Client: The target is protein-glutamate methylesterase from Campylobacterales, possibly just one domain of it: MKTSKLVLIGASTGGPGHLNKLLRGIPNQGIPIVIAQHMNTVFIPYFVAQFGREMNMEVIEISQKQYLSGGIFICDKTSALMPESPLAIAPQEIQSIYNPNINVLFQSGVNVCSFTNILAILLTGIGDDGAQGLWELYKAGATCMAESEASAIVYGMPKKAKEINPNLNILHLDDIKARLERFLYVF

The starting binder is a nanobody, numbered sequentially along its chain: EVQLVESGGGLVRAGGSLRLSCAASLRTSISSFILAGWFRQDPGKEREFVAAILAGGSITSYPDSVKGRFTISKDNARNAVYLQMNNLKPEDTAVYYCAVSLSFLTGEPYYQYWGQGTQVTVSS

Computed backbone of the complex, before any changes:
Amino acid sequence: MKTSKLVLIGASTGGPGHLNKLLRGIPNQGIPIVIAQHMNTVFIPYFVAQFGREMNMEVIEISQKQYLSGGIFICDKTSALMPESPLAIAPQEIQSIYNPNINVLFQSGVNVCSFTNILAILLTGIGDDGAQGLWELYKAGATCMAESEASAIVYGMPKKAKEINPNLNILHLDDIKARLERFLYVF
Amino acid sequence: EVQLVESGGGLVRAGGSLRLSCAASLRTSISSFILAGWFRQDPGKEREFVAAILAGGSITSYPDSVKGRFTISKDNARNAVYLQMNNLKPEDTAVYYCAVSLSFLTGEPYYQYWGQGTQVTVSS
């Protein structure tokens, strides 16, 4: 029986506002929430600071290998989970047109699914990053969902994810928040 | 609907200065976006990134070609973004566009709303 939980979230254009709506008001439940938001690195310190002031959980920038605990973790660079006890995450030296690369994060969760309950969420954004990794997580037994066209600022990454996996749950942002809260608060 | 209107373009001699302005419509605050930015385009070429500023802060980003010569700024009370261009060179001749984004990425595809452009011509 899996005894730990993990949330993975990928986003691009429109993501900062939607991450705020999704996570505002949620207290720390001891479950790590790891975010890959596409971002020019010059703005990462500002985003982490501003987002942290608006959250009821500690917001931590991932700049080196560290162990995950309850709180919100923001990828500085492309990062990957390391299936250790306790679970760890570390930046990766991978060339990519995306920073942080969402597929790398999601794909690294595949090796974690055997001992961790994963909720993986792909939000608004241009392009297709995250779509393939979300499908790999789905096949590995993670709970997966993506933002609907009705709520997305740009219905790009979620659309691609649905095209790859026709069984993917596509939900309005409000419904994603309800599912996230249930995942966090129930067990 | 978001509307952006650039002004301040014109003809200037090499070494001179110009200040471009971008006013947003009354229905939309620039501060409701993540970034405001400037791009420029020569005829037949792709748009080139020139400058970006956080709408909610003061952090800026510039390519090397203009760093030290151009300064982006904003005035939230006037709902406007500015580009101060100093020590202008003939290669700065272009149509200049302002744009706003709901992304922290500065590349052209990440901007949702664009102005119509203002011509800057730098004579030698």
């Amino acid at each position: 029986m899996k005894t730990s939980k993990l949330v993975l979230i990928g986003a691009s254009t429109g993501g900062p506002g939607h991450l705020n709506k999704l996570l505002r008001g949620i207290p720390n439940q001891g479950i790590p929430i790891v975010i890959a938001q596409h971002m020019n690195t010059v703005f990462i310190p500002y985003f982490v600071a501003q987002f942290g002031r608006e959250m009821n959980m500690e917001v931590i920038e991932i700049s080196q290998k560290q162990y995950l605990s309850g709180g919100i973790f923001i990828c500085d660079k492309t990062s990957a989970l390391m299936p250790e006890s306790p679970l760890a995450i570390a930046p990766q030296e991978i060339q990519s047109i995306y920073n942080p690369n969402i597929n790398v994060l999601f794909q690294s969760g595949v090796n974690v699914c055997s001992f961790t309950n994963i909720l993986a969420i792909l939000l608004t954004g241009i392009g297709d990053d995250g779509a393939q990794g979300l499908w790999e997580l789905y096949k590995a037994g993670a709970t997966c969902m993506a933002e609907s066209e009705a709520s997305a600022i740009v219905y790009g990454m979620p659309k691609k994810a649905k095209e790859i996996n026709p069984n993917l749950n596509i939900l309005h942002l409000d419904d994603i928040k309800a599912r996230l809260e249930r995942f966090l608060y129930v067990f | 609907e978001v509307q952006l209107v650039e002004s301040g373009g014109g003809l200037v001699r090499a070494g001179g200065s110009l200040r471009l302005s971008c006013a947003a419509s009354l229905r939309t605050s620039i501060s409701s976006f993540i970034l405001a930015g400037w791009f420029r385009q020569d005829p037949g070429k792709e748009r080139e990134f020139v400058a970006a500023i956080l709408a909610g802060g003061s952090i800026t980003s510039y390519p090397d070609s203009v760093k030290g010569r151009f300064t982006i700024s904003k005035d939230n009370a006037r709902n406007a973004v500015y580009l101060q261009m100093n020590n202008l060179k003939p290669e700065d001749t272009a149509v200049y566009y302002c744009a706003v984004s709901l992304s922290f990425l500065t590349g052209e595809p990440y901007y949702q709303y664009w102005g119509q452009g203002t011509q800057v011509t730098v004579s030698s």

Consultant: Every structure and binding effect we discuss is a computed prediction, not a measurement.

Client: The first trial replaces the binder's Gly107, a CDR3 residue with no consistent target contact. Would you classify binding after Gly107 to Arg as increased, decreased or unchanged?

Consultant: Essentially unchanged, by prediction. The arginine only grazes the target's Ile97, which probably adds too little to matter. The starting design remains the incumbent, our best so far.

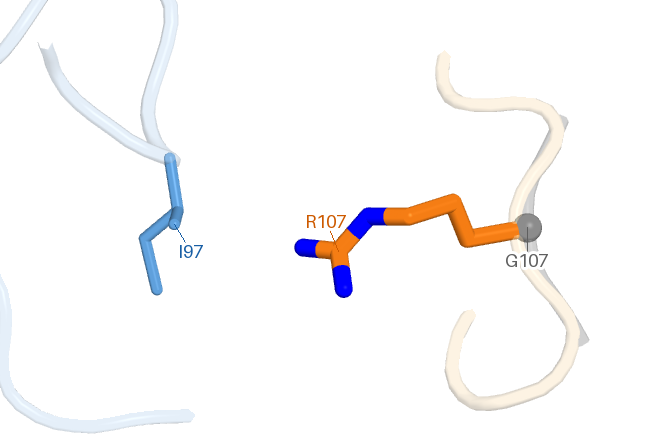
Gly107 to Arg near the target's Ile97, with the old side chain in gray, the new one in orange and target residues in blue. Throughout, dashed lines are the polar contacts of just the one model drawn; the description keeps to bonds found in a majority of the models.

Client: The binder's Phe104, in CDR3, nestles against the target's Pro16, Met39, Phe43, Tyr46 and Phe47, and its backbone hydrogen-bonds to that of Asn40. Does Phe104 to Leu help or hurt?

Consultant: It hurts predicted binding badly, and the variant has no reliable bound model. Leucine is hydrophobic too, but it is smaller and lacks a flat ring, so it probably cannot fill this aromatic-rich site. Phe104 stays.

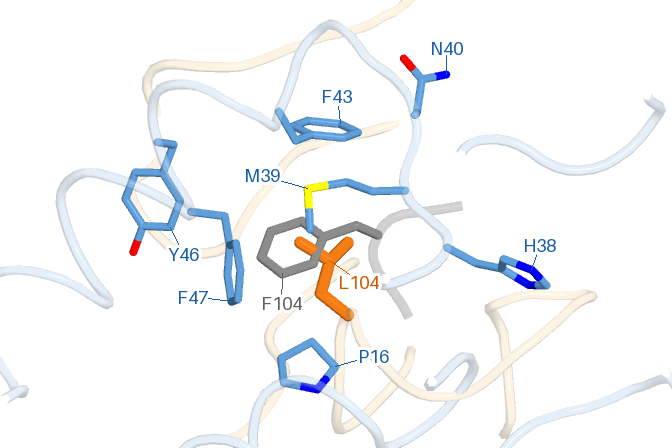
Phe104 to Leu, overlaid on the earlier design's pose, with the target's Pro16, Met39, Asn40, Phe43, Tyr46 and Phe47.

Client: In CDR2, the binder's Leu54 rests on Phe43 and Tyr46 of a target helix. Say we engineer in Leu54 to Tyr. Gain, loss or no real change?

Consultant: A large predicted loss, with no trustworthy placement on the target. Aromatic neighbors do not guarantee room for another ring, and tyrosine may be too bulky or rigid here. The incumbent stands.

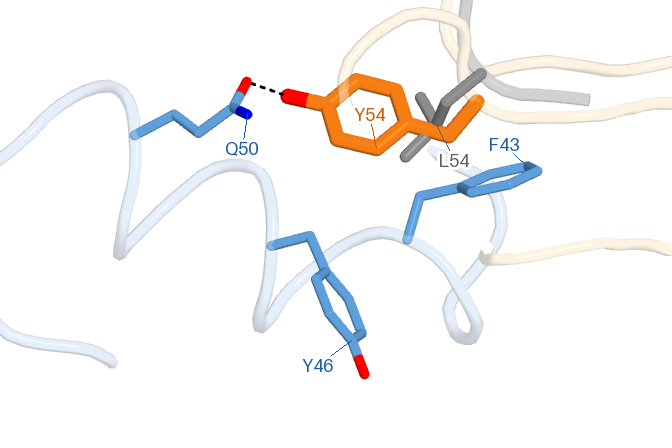
Leu54 to Tyr beside the target's Phe43, Tyr46 and Gln50.

Client: Back to the binder's Phe104, among the target's Pro16, Met39, Phe43, Tyr46 and Phe47. Can you tell me whether Phe104 to Tyr damages the interface?

Consultant: No, it is predicted to benefit binding, and this variant becomes the incumbent. Tyrosine keeps the same packing partners and the backbone hydrogen bond to the target's Asn40. Together with the leucine result, that suggests the ring matters. No new hydrogen bond appears for the hydroxyl, so the contacts leave the gain itself unexplained.

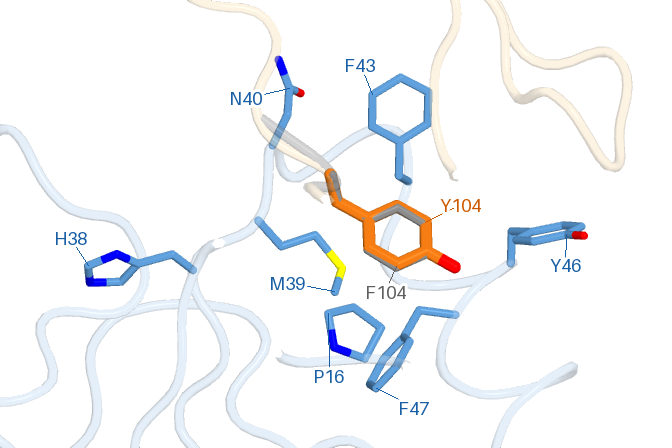
Phe104 to Tyr among the target's Pro16, Met39, Asn40, Phe43, Tyr46 and Phe47.

Client: The binder's Leu102, in CDR3, makes a backbone-to-backbone hydrogen bond with Gly14 in a target loop. Would you keep the Leu102 to Arg variant or drop it?

Consultant: Drop it; predicted binding suffers severely, and no dependable complex emerges. Arginine has the same backbone groups, so that bond alone cannot explain the result. Perhaps leucine helps hold CDR3 in shape in a way that a long, charged side chain cannot.

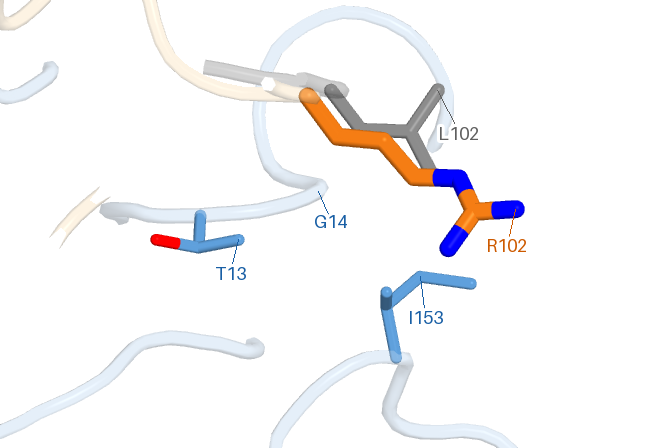
Leu102 to Arg near the target's Thr13, Gly14 and Ile153.

Client: The binder's Gly107 still has no lasting target contact. What would you expect from Gly107 to Arg now that the incumbent carries Tyr104?

Consultant: Expect roughly unchanged binding. Again the arginine just brushes the target's Ile97. The position seems peripheral enough to accept a large charged residue without profiting from it, and the incumbent keeps glycine.

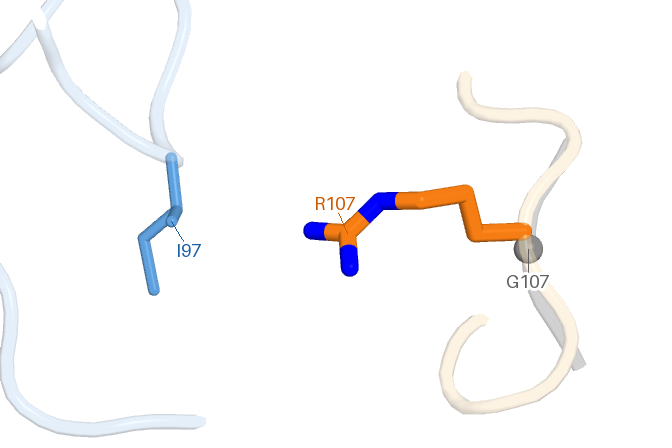
Gly107 to Arg in the Tyr104 design, with the target's Ile97.

Client: The next trial is Leu54 to Phe, where the binder's leucine lies against the target's Phe43 and Tyr46. Is binding increased, decreased or unchanged?

Consultant: Sharply decreased in the prediction, with no credible bound arrangement. Phenylalanine lacks tyrosine's hydroxyl and fares badly too, so the ring is the likelier problem. This spot appears to suit a smaller aliphatic side chain, and Leu54 stays.

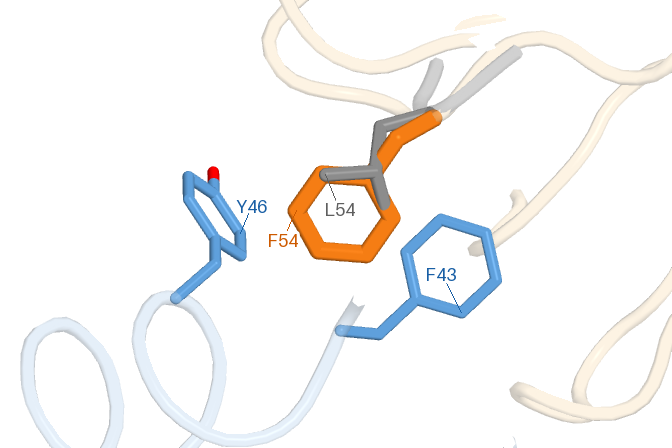
Leu54 to Phe beside the target's Phe43 and Tyr46.

Client: In the incumbent, Ile59 of CDR2 leans on the target's Val42 and Phe43. Does Ile59 to Val help or hurt?

Consultant: Neither; predicted binding is about the same. Valine reaches both of those target residues. It is branched and hydrophobic like isoleucine, and the carbon it lacks seems dispensable. With nothing gained, the incumbent retains Ile59.

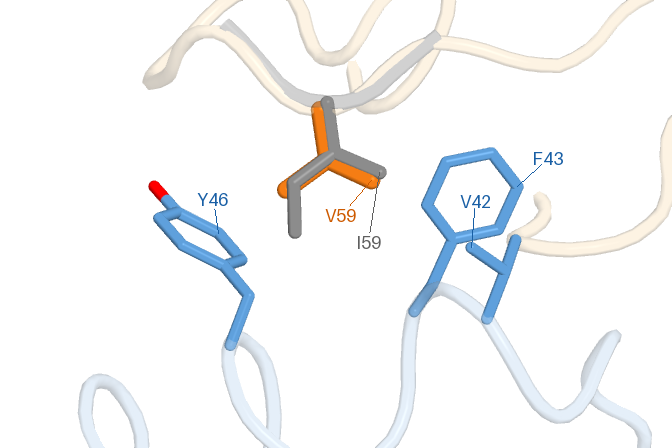
Ile59 to Val with the target's Val42, Phe43 and Tyr46.

Client: Suppose we make Leu102 to Val, at the binder position whose backbone bonds to the target's Gly14. Gain, loss or no real change?

Consultant: A heavy predicted loss, and the variant cannot be placed on the target with confidence. Being hydrophobic is apparently not enough. Valine is shorter and branches right beside the backbone, which may disturb the loop shape that leucine supports. It is not carried forward.

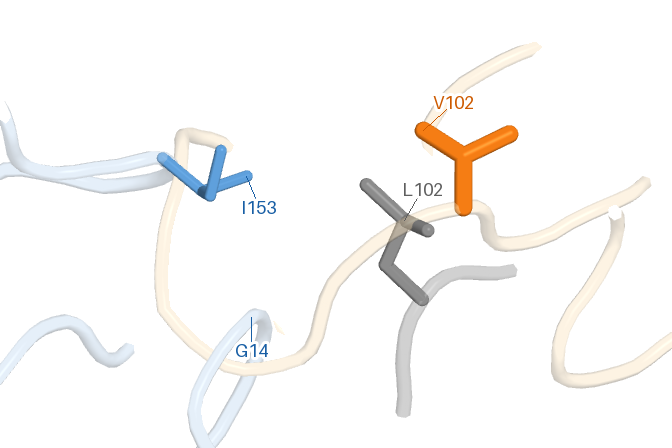
Leu102 to Val, overlaid on the earlier design's pose, with the target's Gly14 and Ile153.

Client: Would Ile59 to Tyr damage the interface, given that the binder's isoleucine sits against the target's Val42 and Phe43?

Consultant: Yes, binding is predicted to suffer. Tyrosine keeps the target's Phe43 but trades Val42 for Tyr46, and elsewhere the binder's Thr106 gains a backbone hydrogen bond to the target's Asn40. Those new contacts evidently do not compensate. Since valine is tolerated, a compact branched side chain probably fits this part of the helix better than a ring. Ile59 stays.

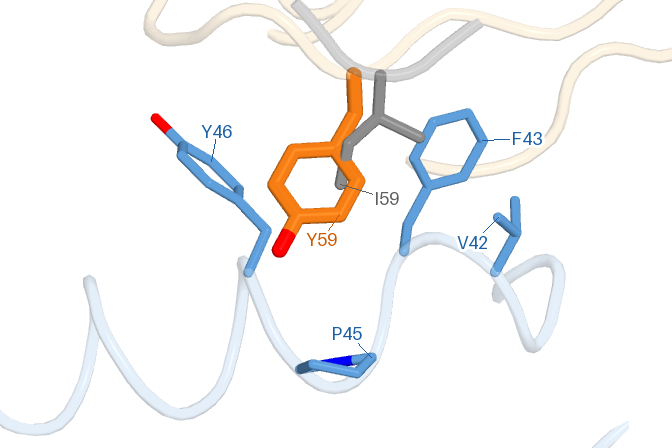
Ile59 to Tyr with the target's Val42, Phe43, Pro45 and Tyr46.

Client: Now take Leu102 to Ser, again at the binder's backbone link to the target's Gly14. Keep it or drop it?

Consultant: Drop it; predicted binding falls, though less than with arginine or valine. The backbone hydrogen bond to the target's Gly14 survives, so the contacts do not account for the decline. One reading of all three replacements is that leucine's shape supports the loop: small serine merely withdraws that support, while arginine and valine also bring an awkward charge or shape.

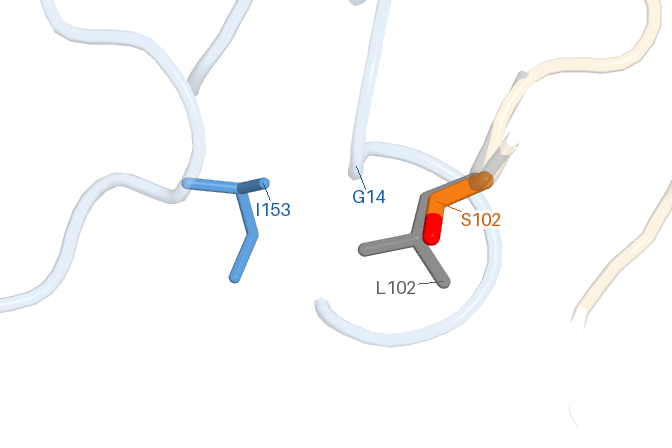
Leu102 to Ser near the target's Gly14 and Ile153.

Client: The binder's Leu105, in CDR3, lies against His38 and Met39 in a target loop. What would you expect from Leu105 to Met?

Consultant: Expect stronger binding, probably. This variant becomes the incumbent, carrying Tyr104 and Met105. Methionine touches the same target residues, so any advantage presumably lies in the fit. Its longer, unbranched and flexible side chain may settle more closely along the loop.

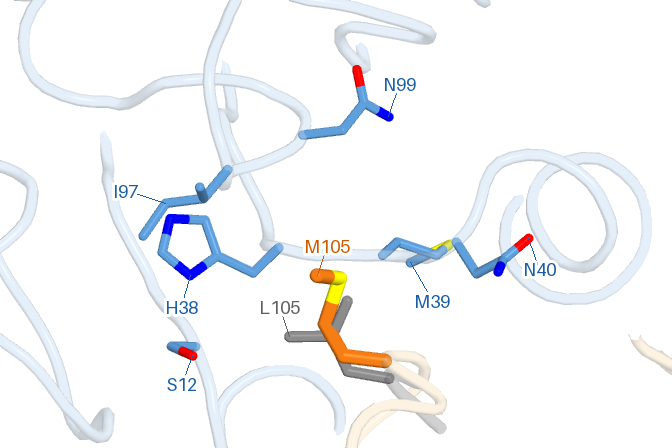
Leu105 to Met with the target's Ser12, His38, Met39, Asn40, Ile97 and Asn99.

Client: The binder's Thr60, in CDR2, makes only glancing contact with the target's Val42. How would you classify the effect of Thr60 to Ala on binding?

Consultant: Increased, by prediction, so Ala60 joins Tyr104 and Met105 in the incumbent. Alanine's contact with the target's Val42 is just as marginal, and the contacts offer no explanation. An indirect effect on how CDR2 sits is possible, but that is a guess.

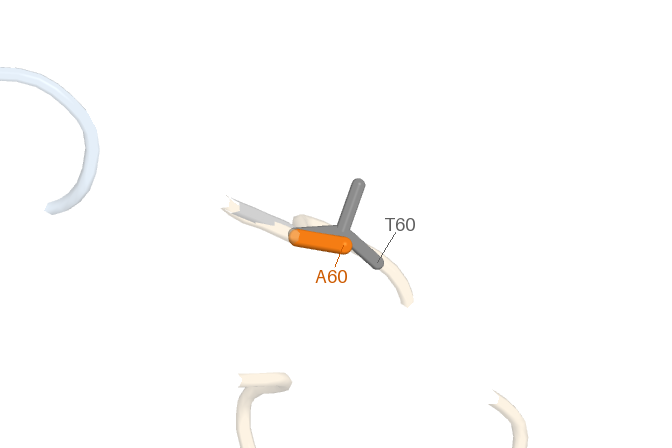
Thr60 to Ala, with no target residue close enough to be drawn.

Client: The incumbent's Met105 rests on the target's His38 and Met39. Does Met105 to Thr help or hurt?

Consultant: It hurts greatly in the prediction, leaving no convincing bound model. Threonine is short, polar and branched near the backbone. It probably cannot cover the surface that both leucine and methionine reach, so Met105 stays.

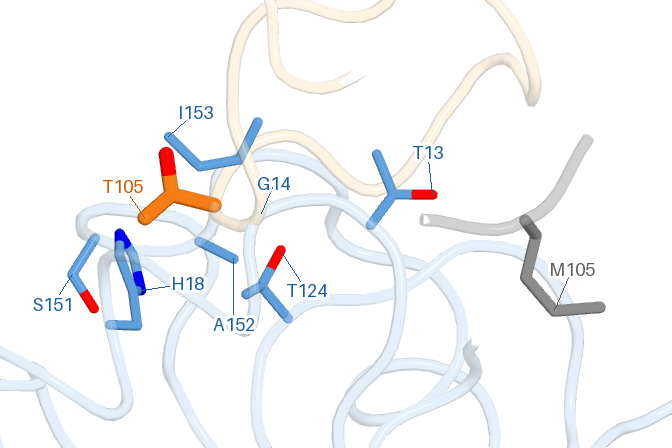
Met105 to Thr, overlaid on the earlier design's pose, with target residues including Thr13, Gly14, His18, Thr124 and Ile153.

Client: The binder's Ser103, in CDR3, sits against Thr13 in a target loop. Say we introduce Ser103 to Val. Gain, loss or no real change?

Consultant: A large predicted loss, with no reliable binding geometry. Serine lies between binder residues 102 and 104, whose backbones both hydrogen-bond to the target, so space may be tight. Valine could crowd that stretch, or the hydroxyl could be missed; this trial cannot separate the two. The incumbent is unchanged.

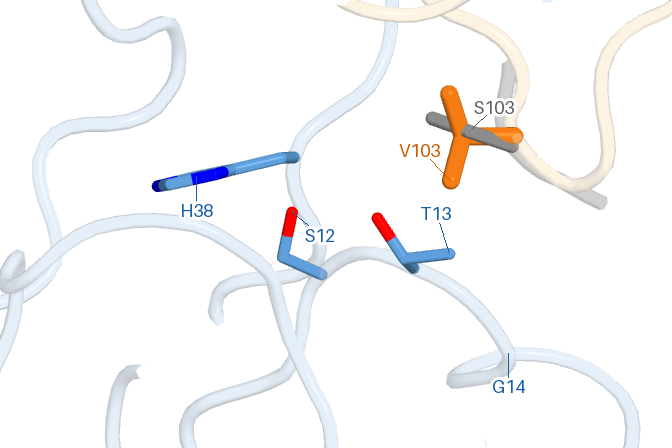
Ser103 to Val with the target's Ser12, Thr13, Gly14 and His38.

Client: Which design is best overall?

Consultant: The one combining Phe104 to Tyr, Leu105 to Met and Thr60 to Ala: EVQLVESGGGLVRAGGSLRLSCAASLRTSISSFILAGWFRQDPGKEREFVAAILAGGSIASYPDSVKGRFTISKDNARNAVYLQMNNLKPEDTAVYYCAVSLSYMTGEPYYQYWGQGTQVTVSS

Its predicted binding is far better than the starting design's, and its interface is modelled with confidence. Compared with the start, it adds hydrogen bonds from the binder's Gly56 backbone to the target's Tyr46 and from the binder's Thr106 to the target's Asn40. Neither can be credited to one particular replacement.

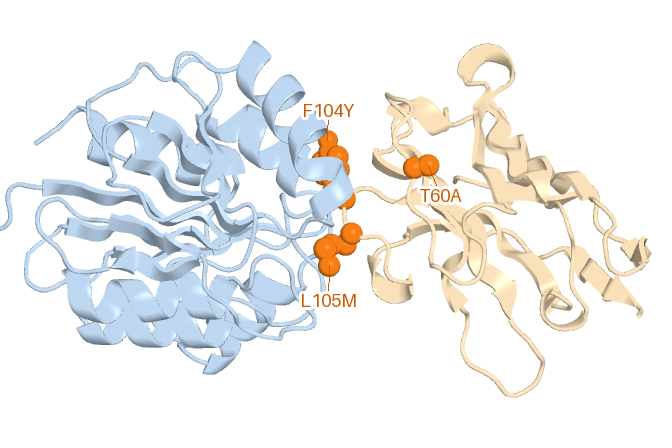
The whole final complex, with the target in pale blue, the binder in pale orange and the side chains that differ from the start as orange spheres.

Client: So what does this target want from a binder?

Consultant: The predictions favor a closely fitted CDR3. They want an aromatic ring at binder position 104, preferably tyrosine, against the target's Pro16, Met39, Phe43, Tyr46 and Phe47. Position 105 suits a long hydrophobic side chain, with methionine ahead of leucine, on the target's His38 and Met39. The binder's Leu102 and Ser103 are best retained, along with the backbone bonds to the target's Gly14 and Asn40.

In CDR2, they favor aliphatic side chains against the target helix bearing Phe43: leucine at 54 and isoleucine or valine at 59. Alanine is preferred to threonine at 60, for unclear reasons. The binder's Ile34, Leu35, Thr106 and Tyr110 also contact the target, but their preferences are untested.

The predictions argue against rings at binder positions 54 and 59, leucine at 104, threonine at 105, valine at 103, and arginine, valine or serine at 102, while arginine at 107 offers nothing. Even a swap between hydrophobic residues can be costly here, so shape appears to matter as much as chemical class.